The target is the cytochrome c oxidase copper chaperone from Agaricomycetes.

Target sequence: MFASISSWWGGSTPAAPEKPYDPTDPKQNPLNPKGLKPCCACPETKSARDDCFLKANPGEADEKCKELVQKHIACMRGYGFKI

Starting minibinder sequence: SLKERLRLIEEKRKEIIKIVEEIIKKLKEKGEEDYDKSFETMKKLEKKGVIDEHMLAEVEVIVEFLPEEKFPEIKKLLKEFIRVNKEILELIAQ

Folding the sequences together gives this model.
């Protein structure tokens, strides 16, 4: 039974779990150790972006709020979210 | 025509307000306060007509990682929300 070394049962279970990438799972995503939800990971930059869009006149928001959009994208990407 | 395109955009914005109100209702029923507050703000942005591609990308991430078994109705509504917003963005870009 020489070829059955892999049948050795000393506590090894060879089945690897299937691991779909989940950016909210700290084990899969070390950039998000607290497991923050995407709605809620970057509340300061999200509020600043949203407030800018709510205040801006139509047609002005893209230019006026551009820096705030980029700051929020950078914060979200810092947690590993694919925004 | 420009007039027809603007009318269609406005009709789709009315549709999307109904969708987001139903999403908020379902989120409140499930006790999901974080998402509830997020979509209350989204409703304000929709009423103002200022949703952009990066805001939709956030919703796509939310949908992807929202558990189907717990939130099947909400995931369906969120997918519809994304679809109608993309149609609006396409009409704006014409």
């Amino acid at each position: 039974m020489f070829a059955s070394i892999s049948s050795w049962w000393g506590g090894s279970t060879p089945a690897a779990p299937e691991k779909p990438y989940d950016p909210t799972d700290p084990k899969q995503n070390p950039l998000n150790p607290k497991g923050l939800k995407p709605c809620c990971a970057c509340p300061e930059t999200k509020s600043a972006r949203d407030d800018c869009f709510l205040k801006a006149n139509p047609g002005e928001a893209d230019e006026k709020c551009k820096e705030l959009v980029q700051k929020h994208i950078a914060c979200m990407r810092g947690y590993g979210f694919k925004i | 025509s420009l007039k027809e395109r603007l009318r269609l955009i406005e009709e789709k914005r009315k549709e999307i307000i109904k969708i987001v109100e139903e999403i908020i209702k379902k989120l409140k029923e499930k006790g999901e306060e974080d998402y509830d507050k997020s979509f209350e703000t989204m409703k304000k942005l929709e009423k103002k007509g200022v949703i952009d591609e990066h805001m939709l990308a956030e919703v796509e991430v939310i949908v992807e990682f929202l558990p189907e078994e717990k939130f099947p109705e909400i995931k369906k509504l969120l997918k519809e929300f994304i679809r109608v917003n993309k149609e609006i963005l396409e009409l704006i870009a014409q």

All structures and changes in binding described here are computed, and none has been checked by experiment.

## Candidate 1: F65A

F65A produces a large predicted loss against the starting design, which serves as the baseline. On binder helix 3, F65 rests against target loop residues D22 and P23. With alanine, the binder cannot be placed reliably, suggesting that this baseline depends on the ring.

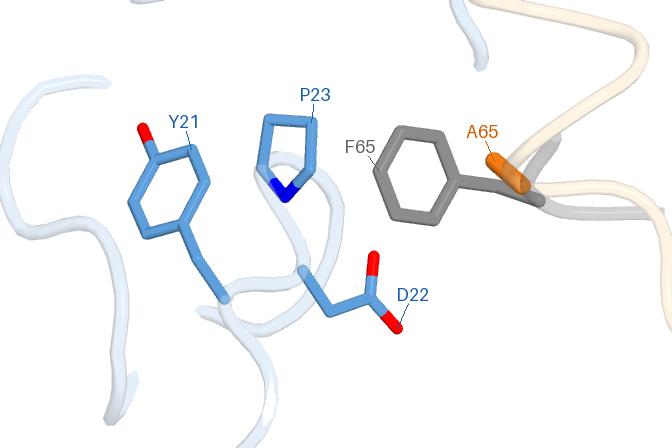
F65A overlaid on the earlier pose, with the old side chain in gray, the new one in orange, and target Y21, D22 and P23 in blue. Dashes in these pictures mark polar contacts in a single prediction; the text follows the consensus of the predictions, so the two can differ.

## Candidate 2: V50Y

Predicted affinity decreases with V50Y. Valine, in the loop between binder helices 2 and 3, sits against target F53, whereas tyrosine only grazes it. The larger side chain probably fits this spot poorly.

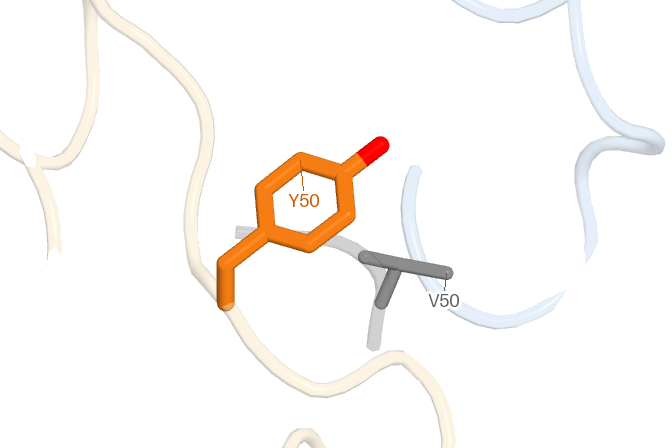
V50Y, with the old binder overlaid on the new pose.

## Candidate 3: F65S

The F65S candidate is predicted to bind far more weakly. A small polar side chain replaces the ring lying against target D22 and P23, and no dependable binding arrangement emerges. As with alanine, lost packing is a plausible cause.

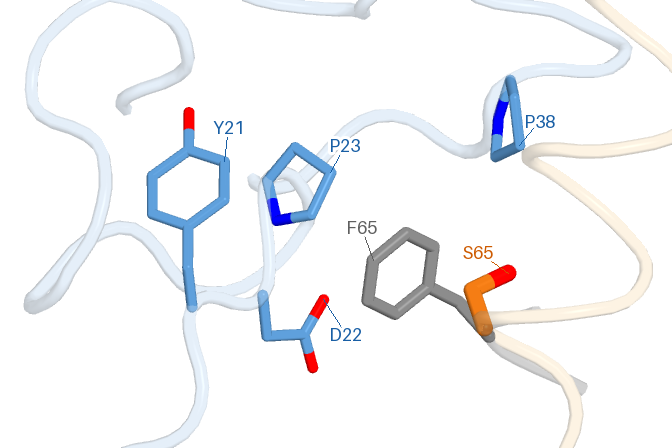
F65S overlaid on the earlier pose, beside target Y21, D22, P23 and P38.

## Candidate 4: K48W

K48W gives a predicted loss. The lysine, on binder helix 2, contacts target L54 and hydrogen-bonds to the backbone of F53, L54 and A56. Tryptophan reaches target P58 but keeps only the bond to F53. Binder D34 also loses its salt bridge to target K37, so the cost may arise at either site.

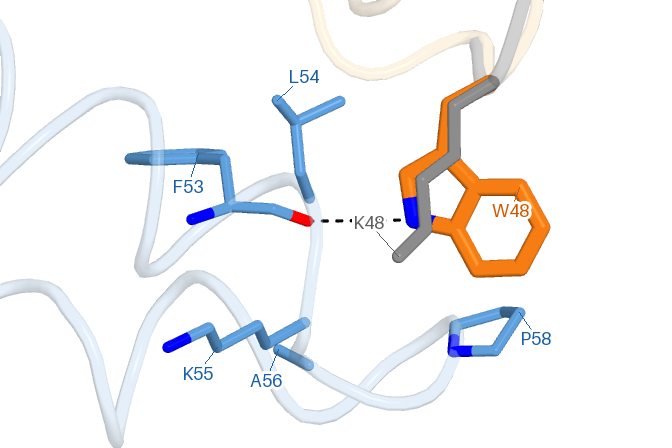
K48W with target F53, L54, A56 and P58.

## Candidate 5: E58Q

With E58Q, predicted affinity decreases sharply. This glutamate on binder helix 3 forms salt bridges with target K46 and R49 and a hydrogen bond with H72. Glutamine is similar in size but neutral, and it leaves the binder's placement uncertain, which points to a need for the negative charge.

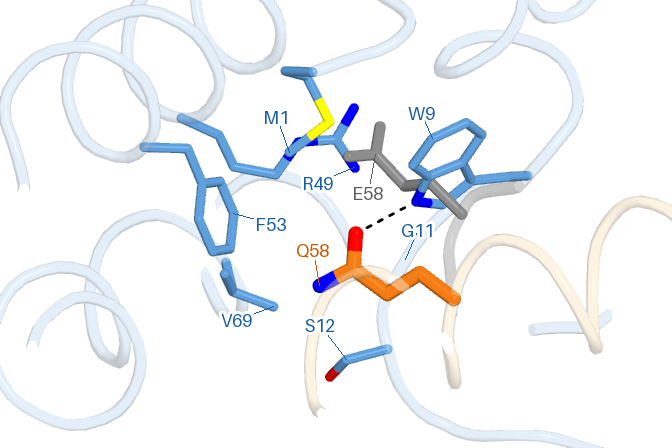
E58Q with target residues including R49, F53 and V69.

## Candidate 6: M55G

M55G brings a large predicted loss. Methionine on binder helix 3 lies against target R49 and F53, while glycine makes no lasting contact. The swap removes nonpolar surface, and glycine's flexibility may also weaken the helix.

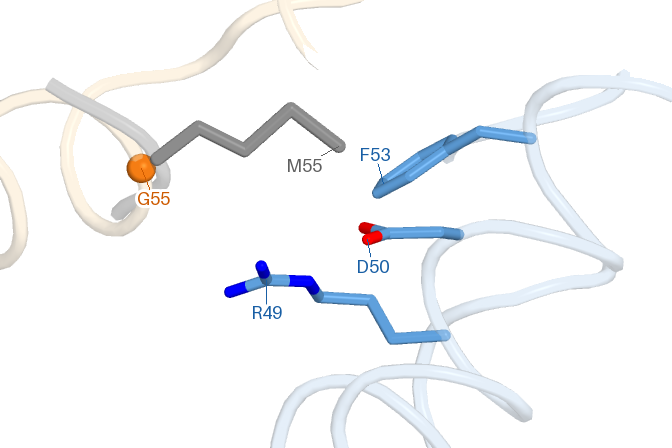
M55G with target R49, D50 and F53.

## Candidate 7: L45F

The binder is predicted to bind more weakly with L45F. On helix 2, phenylalanine retains leucine's contacts with target D50 and L54 and adds F53. Other contacts appear too, but binder E58 loses its salt bridge to target K46, and binder I62 leaves target C39. The bulkier ring may disturb the wider fit.

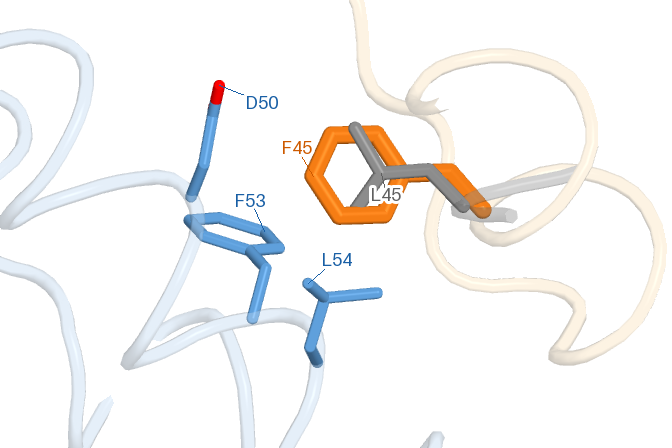
L45F with target D50, F53 and L54.

## Candidate 8: D34I

Predicted affinity decreases greatly with D34I. On binder helix 2, D34 pairs with the charge of target K37 and touches C40. Isoleucine cannot form that salt bridge, which may explain why the modeled complex becomes unreliable.

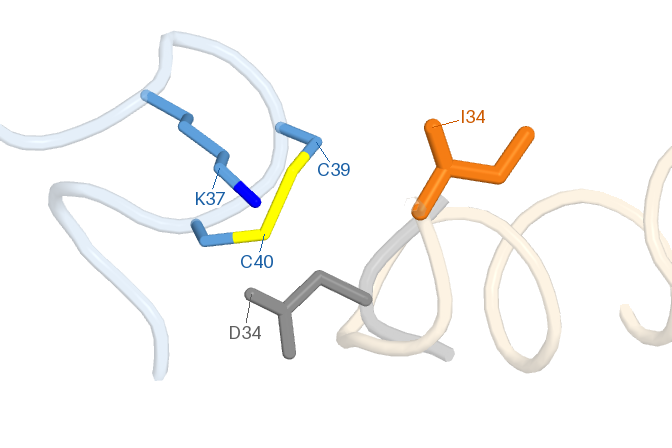
D34I overlaid on the earlier pose, beside target K37, C39 and C40.

## Candidate 9: M55R

M55R results in a predicted loss. Arginine forms a salt bridge with target D50, but gives up methionine's packing against R49 and F53 and brings a positive charge close to R49. Repulsion and lost packing probably outweigh the new ion pair.

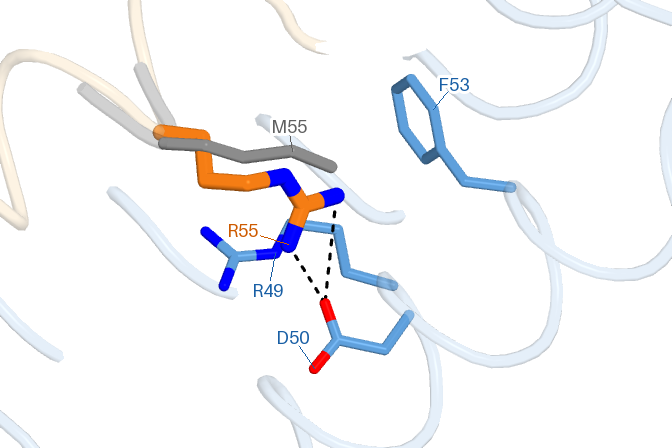
M55R with target R49, D50 and F53.

## Candidate 10: F65R

A large predicted loss follows F65R. Although arginine could in principle pair with target D22, the binder has no well-defined placement. On this baseline, a flexible charged chain appears unable to replace the ring against target D22 and P23.

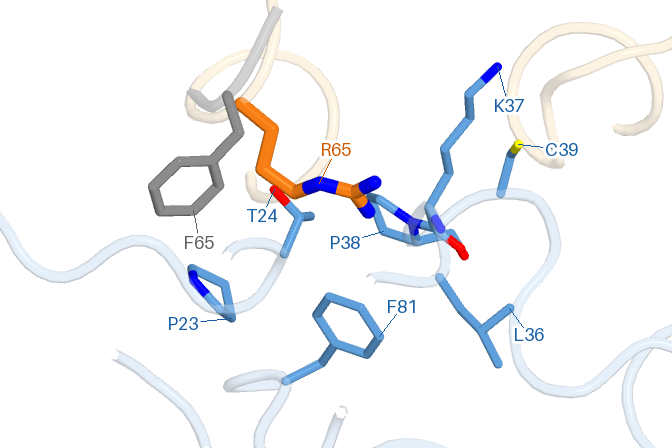
F65R overlaid on the earlier pose, near target P23, T24, K37, P38 and F81.

## Candidate 11: D52K

D52K gives a predicted gain and is carried forward as the new baseline. The aspartate in the binder loop only brushes target F53 and V69. Lysine lies against F53 and forms a salt bridge with target D62, so both its length and its charge plausibly help. Binder K48 and V50 also gain contact with target P58.

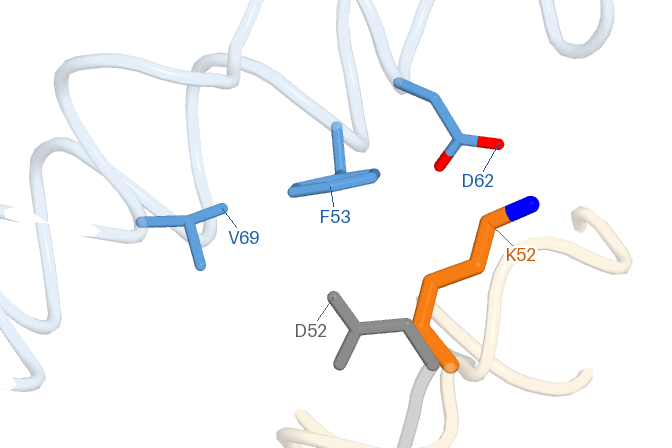
D52K with target F53, D62 and V69.

## Candidate 12: T41H

T41H leaves predicted affinity about level with the D52K baseline and is not kept. On binder helix 2, histidine preserves threonine's contact with target D50 and adds a hydrogen bond to it. Among other shifts, binder K48 and V50 lose contact with target P58, so gains and losses may cancel.

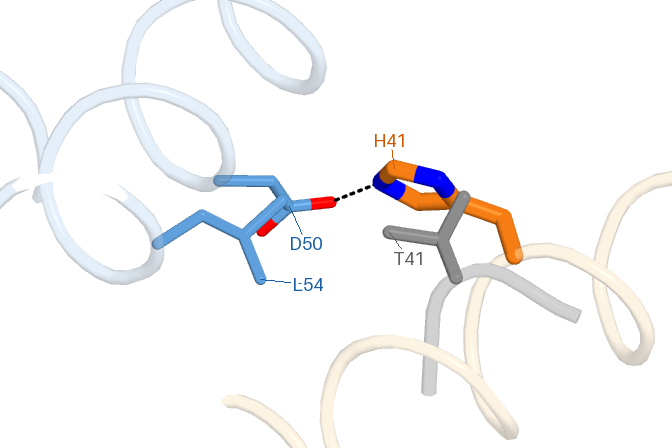
T41H with target D50 and L54.

## Candidate 13: F65M

The F65M candidate is predicted to bind more weakly. Methionine touches target P23, T24 and P38, where phenylalanine meets D22 and P23. Binder E58 gains contacts, but binder Y35, L45 and I62 lose theirs with target K37, D50 and C39, respectively. That rearrangement may account for the loss.

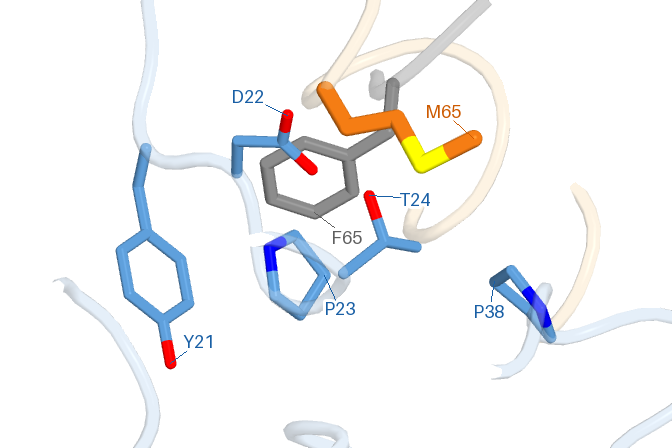
F65M with target D22, P23, T24 and P38.

## Candidate 14: D36A

Predicted affinity increases with D36A, which joins D52K in the baseline. Neither side chain at this helix 2 position makes sustained contact with the target. Elsewhere the changes are mixed: binder E58, for example, gains target H72 and I83 but loses its salt bridge to K46. The contacts do not explain the result, though alanine may stabilize the helix.

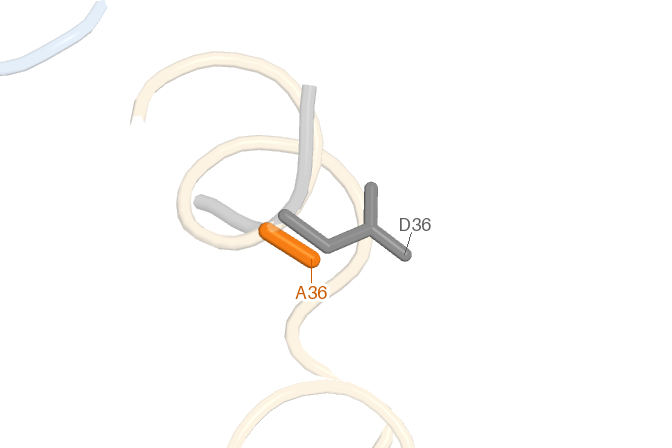
D36A, with no target residue near enough to show.

## Candidate 15: F65A

On the D36A/D52K baseline, the F65A candidate is predicted to bind more tightly, and the swap is kept. Phenylalanine here contacts target Y21, D22, P23 and P38. Alanine retains the two prolines, and neighboring binder E64 now reaches target P23.

The same swap causes a large predicted loss in the starting design. Perhaps a binder better supported elsewhere no longer needs the ring and can settle closer without it. The comparison does not separate the roles of D36A and D52K in this reversal.

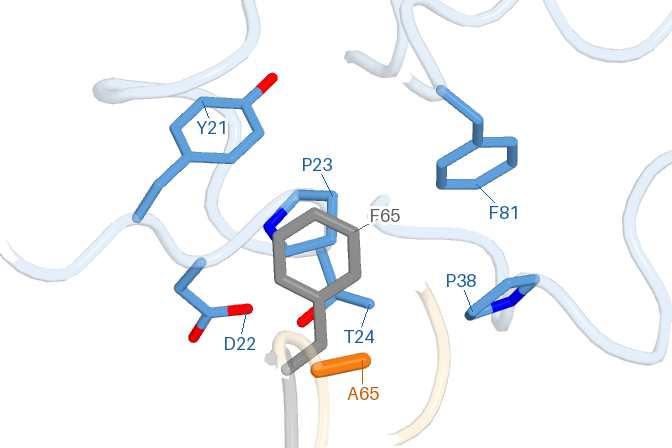
F65A with target Y21, D22, P23, T24, P38 and F81.

## Candidate 16: K48Y

K48Y makes little difference to predicted affinity, and the baseline keeps lysine. Tyrosine maintains contact with target L54 and P58 and the backbone hydrogen bond to A56. The bonds to target F53 and L54 disappear, apparently at little net cost.

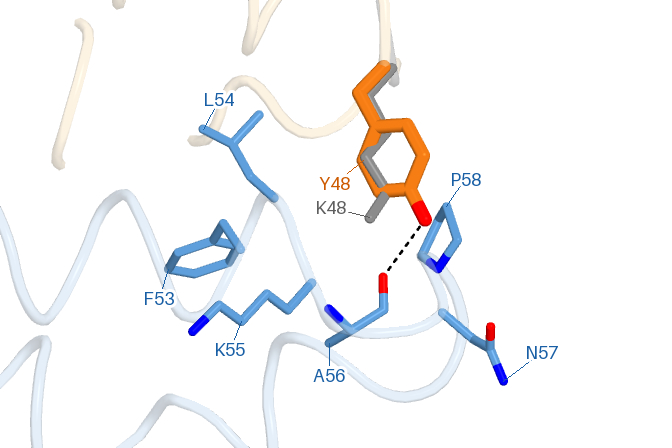
K48Y with target F53, L54, A56 and P58.

## Candidate 17: V84I

Predicted affinity is essentially unchanged by V84I, which is not carried forward. Neither valine nor isoleucine engages the target from this position on binder helix 4, consistent with a neutral, conservative swap.

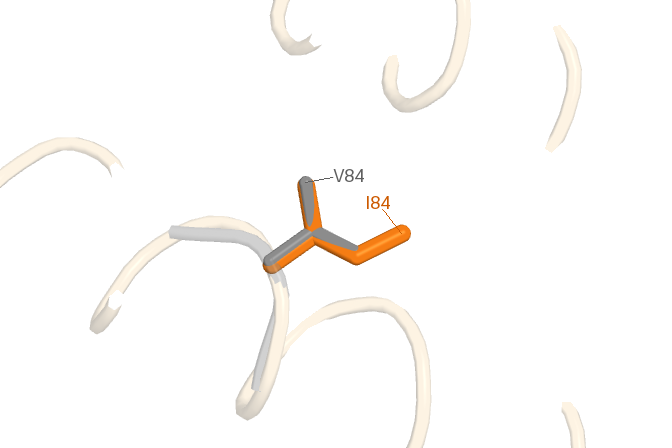
V84I, with no target residue near enough to show.

## Candidate 18: A65Y

A65Y produces a predicted loss. Tyrosine contacts target Y21, D22 and P23 but lacks alanine's contact with P38. Binder Y35 also loses target P38, and binder E64 loses target P23. On this baseline, a ring may hold the binder away from the prolines.

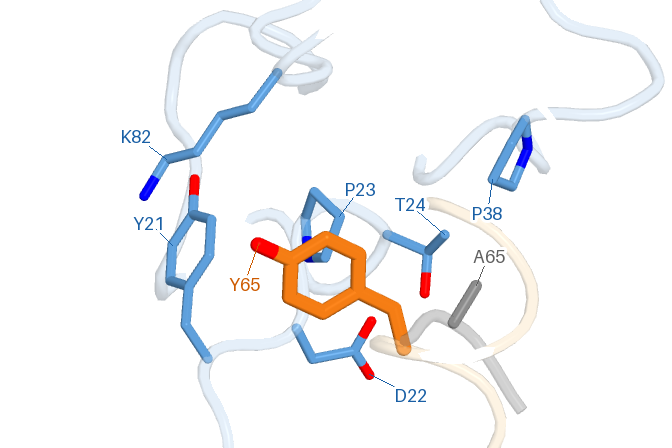
A65Y with target Y21, D22, P23 and P38.

## Candidate 19: K48V

With K48V, the binder is predicted to bind about as tightly as the baseline, so lysine stays. Valine only skims target L54 and makes none of lysine's backbone hydrogen bonds, and binder positions 48 and 50 both lose target P58. These interactions seem dispensable in this background.

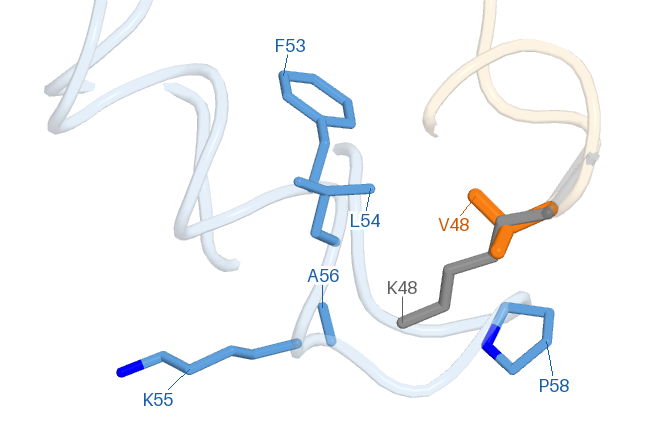
K48V with target F53, L54, A56 and P58.

## The resulting design and the target's preferences

The best design overall is D36A/D52K/F65A, which has a confidently modeled interface and is predicted to bind far more tightly than the start.

Final sequence: SLKERLRLIEEKRKEIIKIVEEIIKKLKEKGEEDYAKSFETMKKLEKKGVIKEHMLAEVEVIVEALPEEKFPEIKKLLKEFIRVNKEILELIAQ

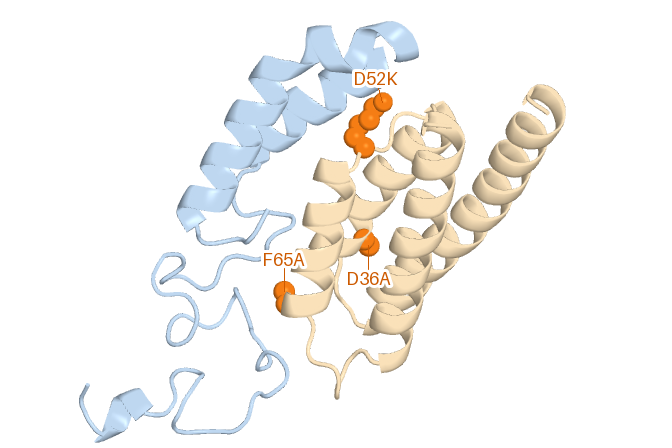
The final complex, with the target in pale blue, the binder in pale orange, and the D36A/D52K/F65A side chains as orange spheres.

The predictions favor matched charges around a patch of nonpolar packing. Acidic side chains suit binder position 34, facing target K37, and position 58, facing target R49 and H72. The neutral replacement tried at each brings a large predicted loss. Lysine suits binder position 52, where it reaches target D62 and F53. Around target F53 and L54, the predictions favor the aliphatic binder side chains L45, V50 and M55.

Alanine is favored over aspartate at binder position 36, outside the contact surface. Position 65, facing target P23 and P38, depends on its background: phenylalanine is preferred in the starting design, and alanine once D36A and D52K are present. Position 41 tolerates histidine, and position 48 tolerates tyrosine or valine in the final background, although tryptophan there gives a predicted loss in the starting one.

The predictions argue against removing the binder's charge at 34 or 58, placing aromatic rings at 45 or 50, using glycine or arginine at 55, and restoring a ring at 65 alongside D36A and D52K.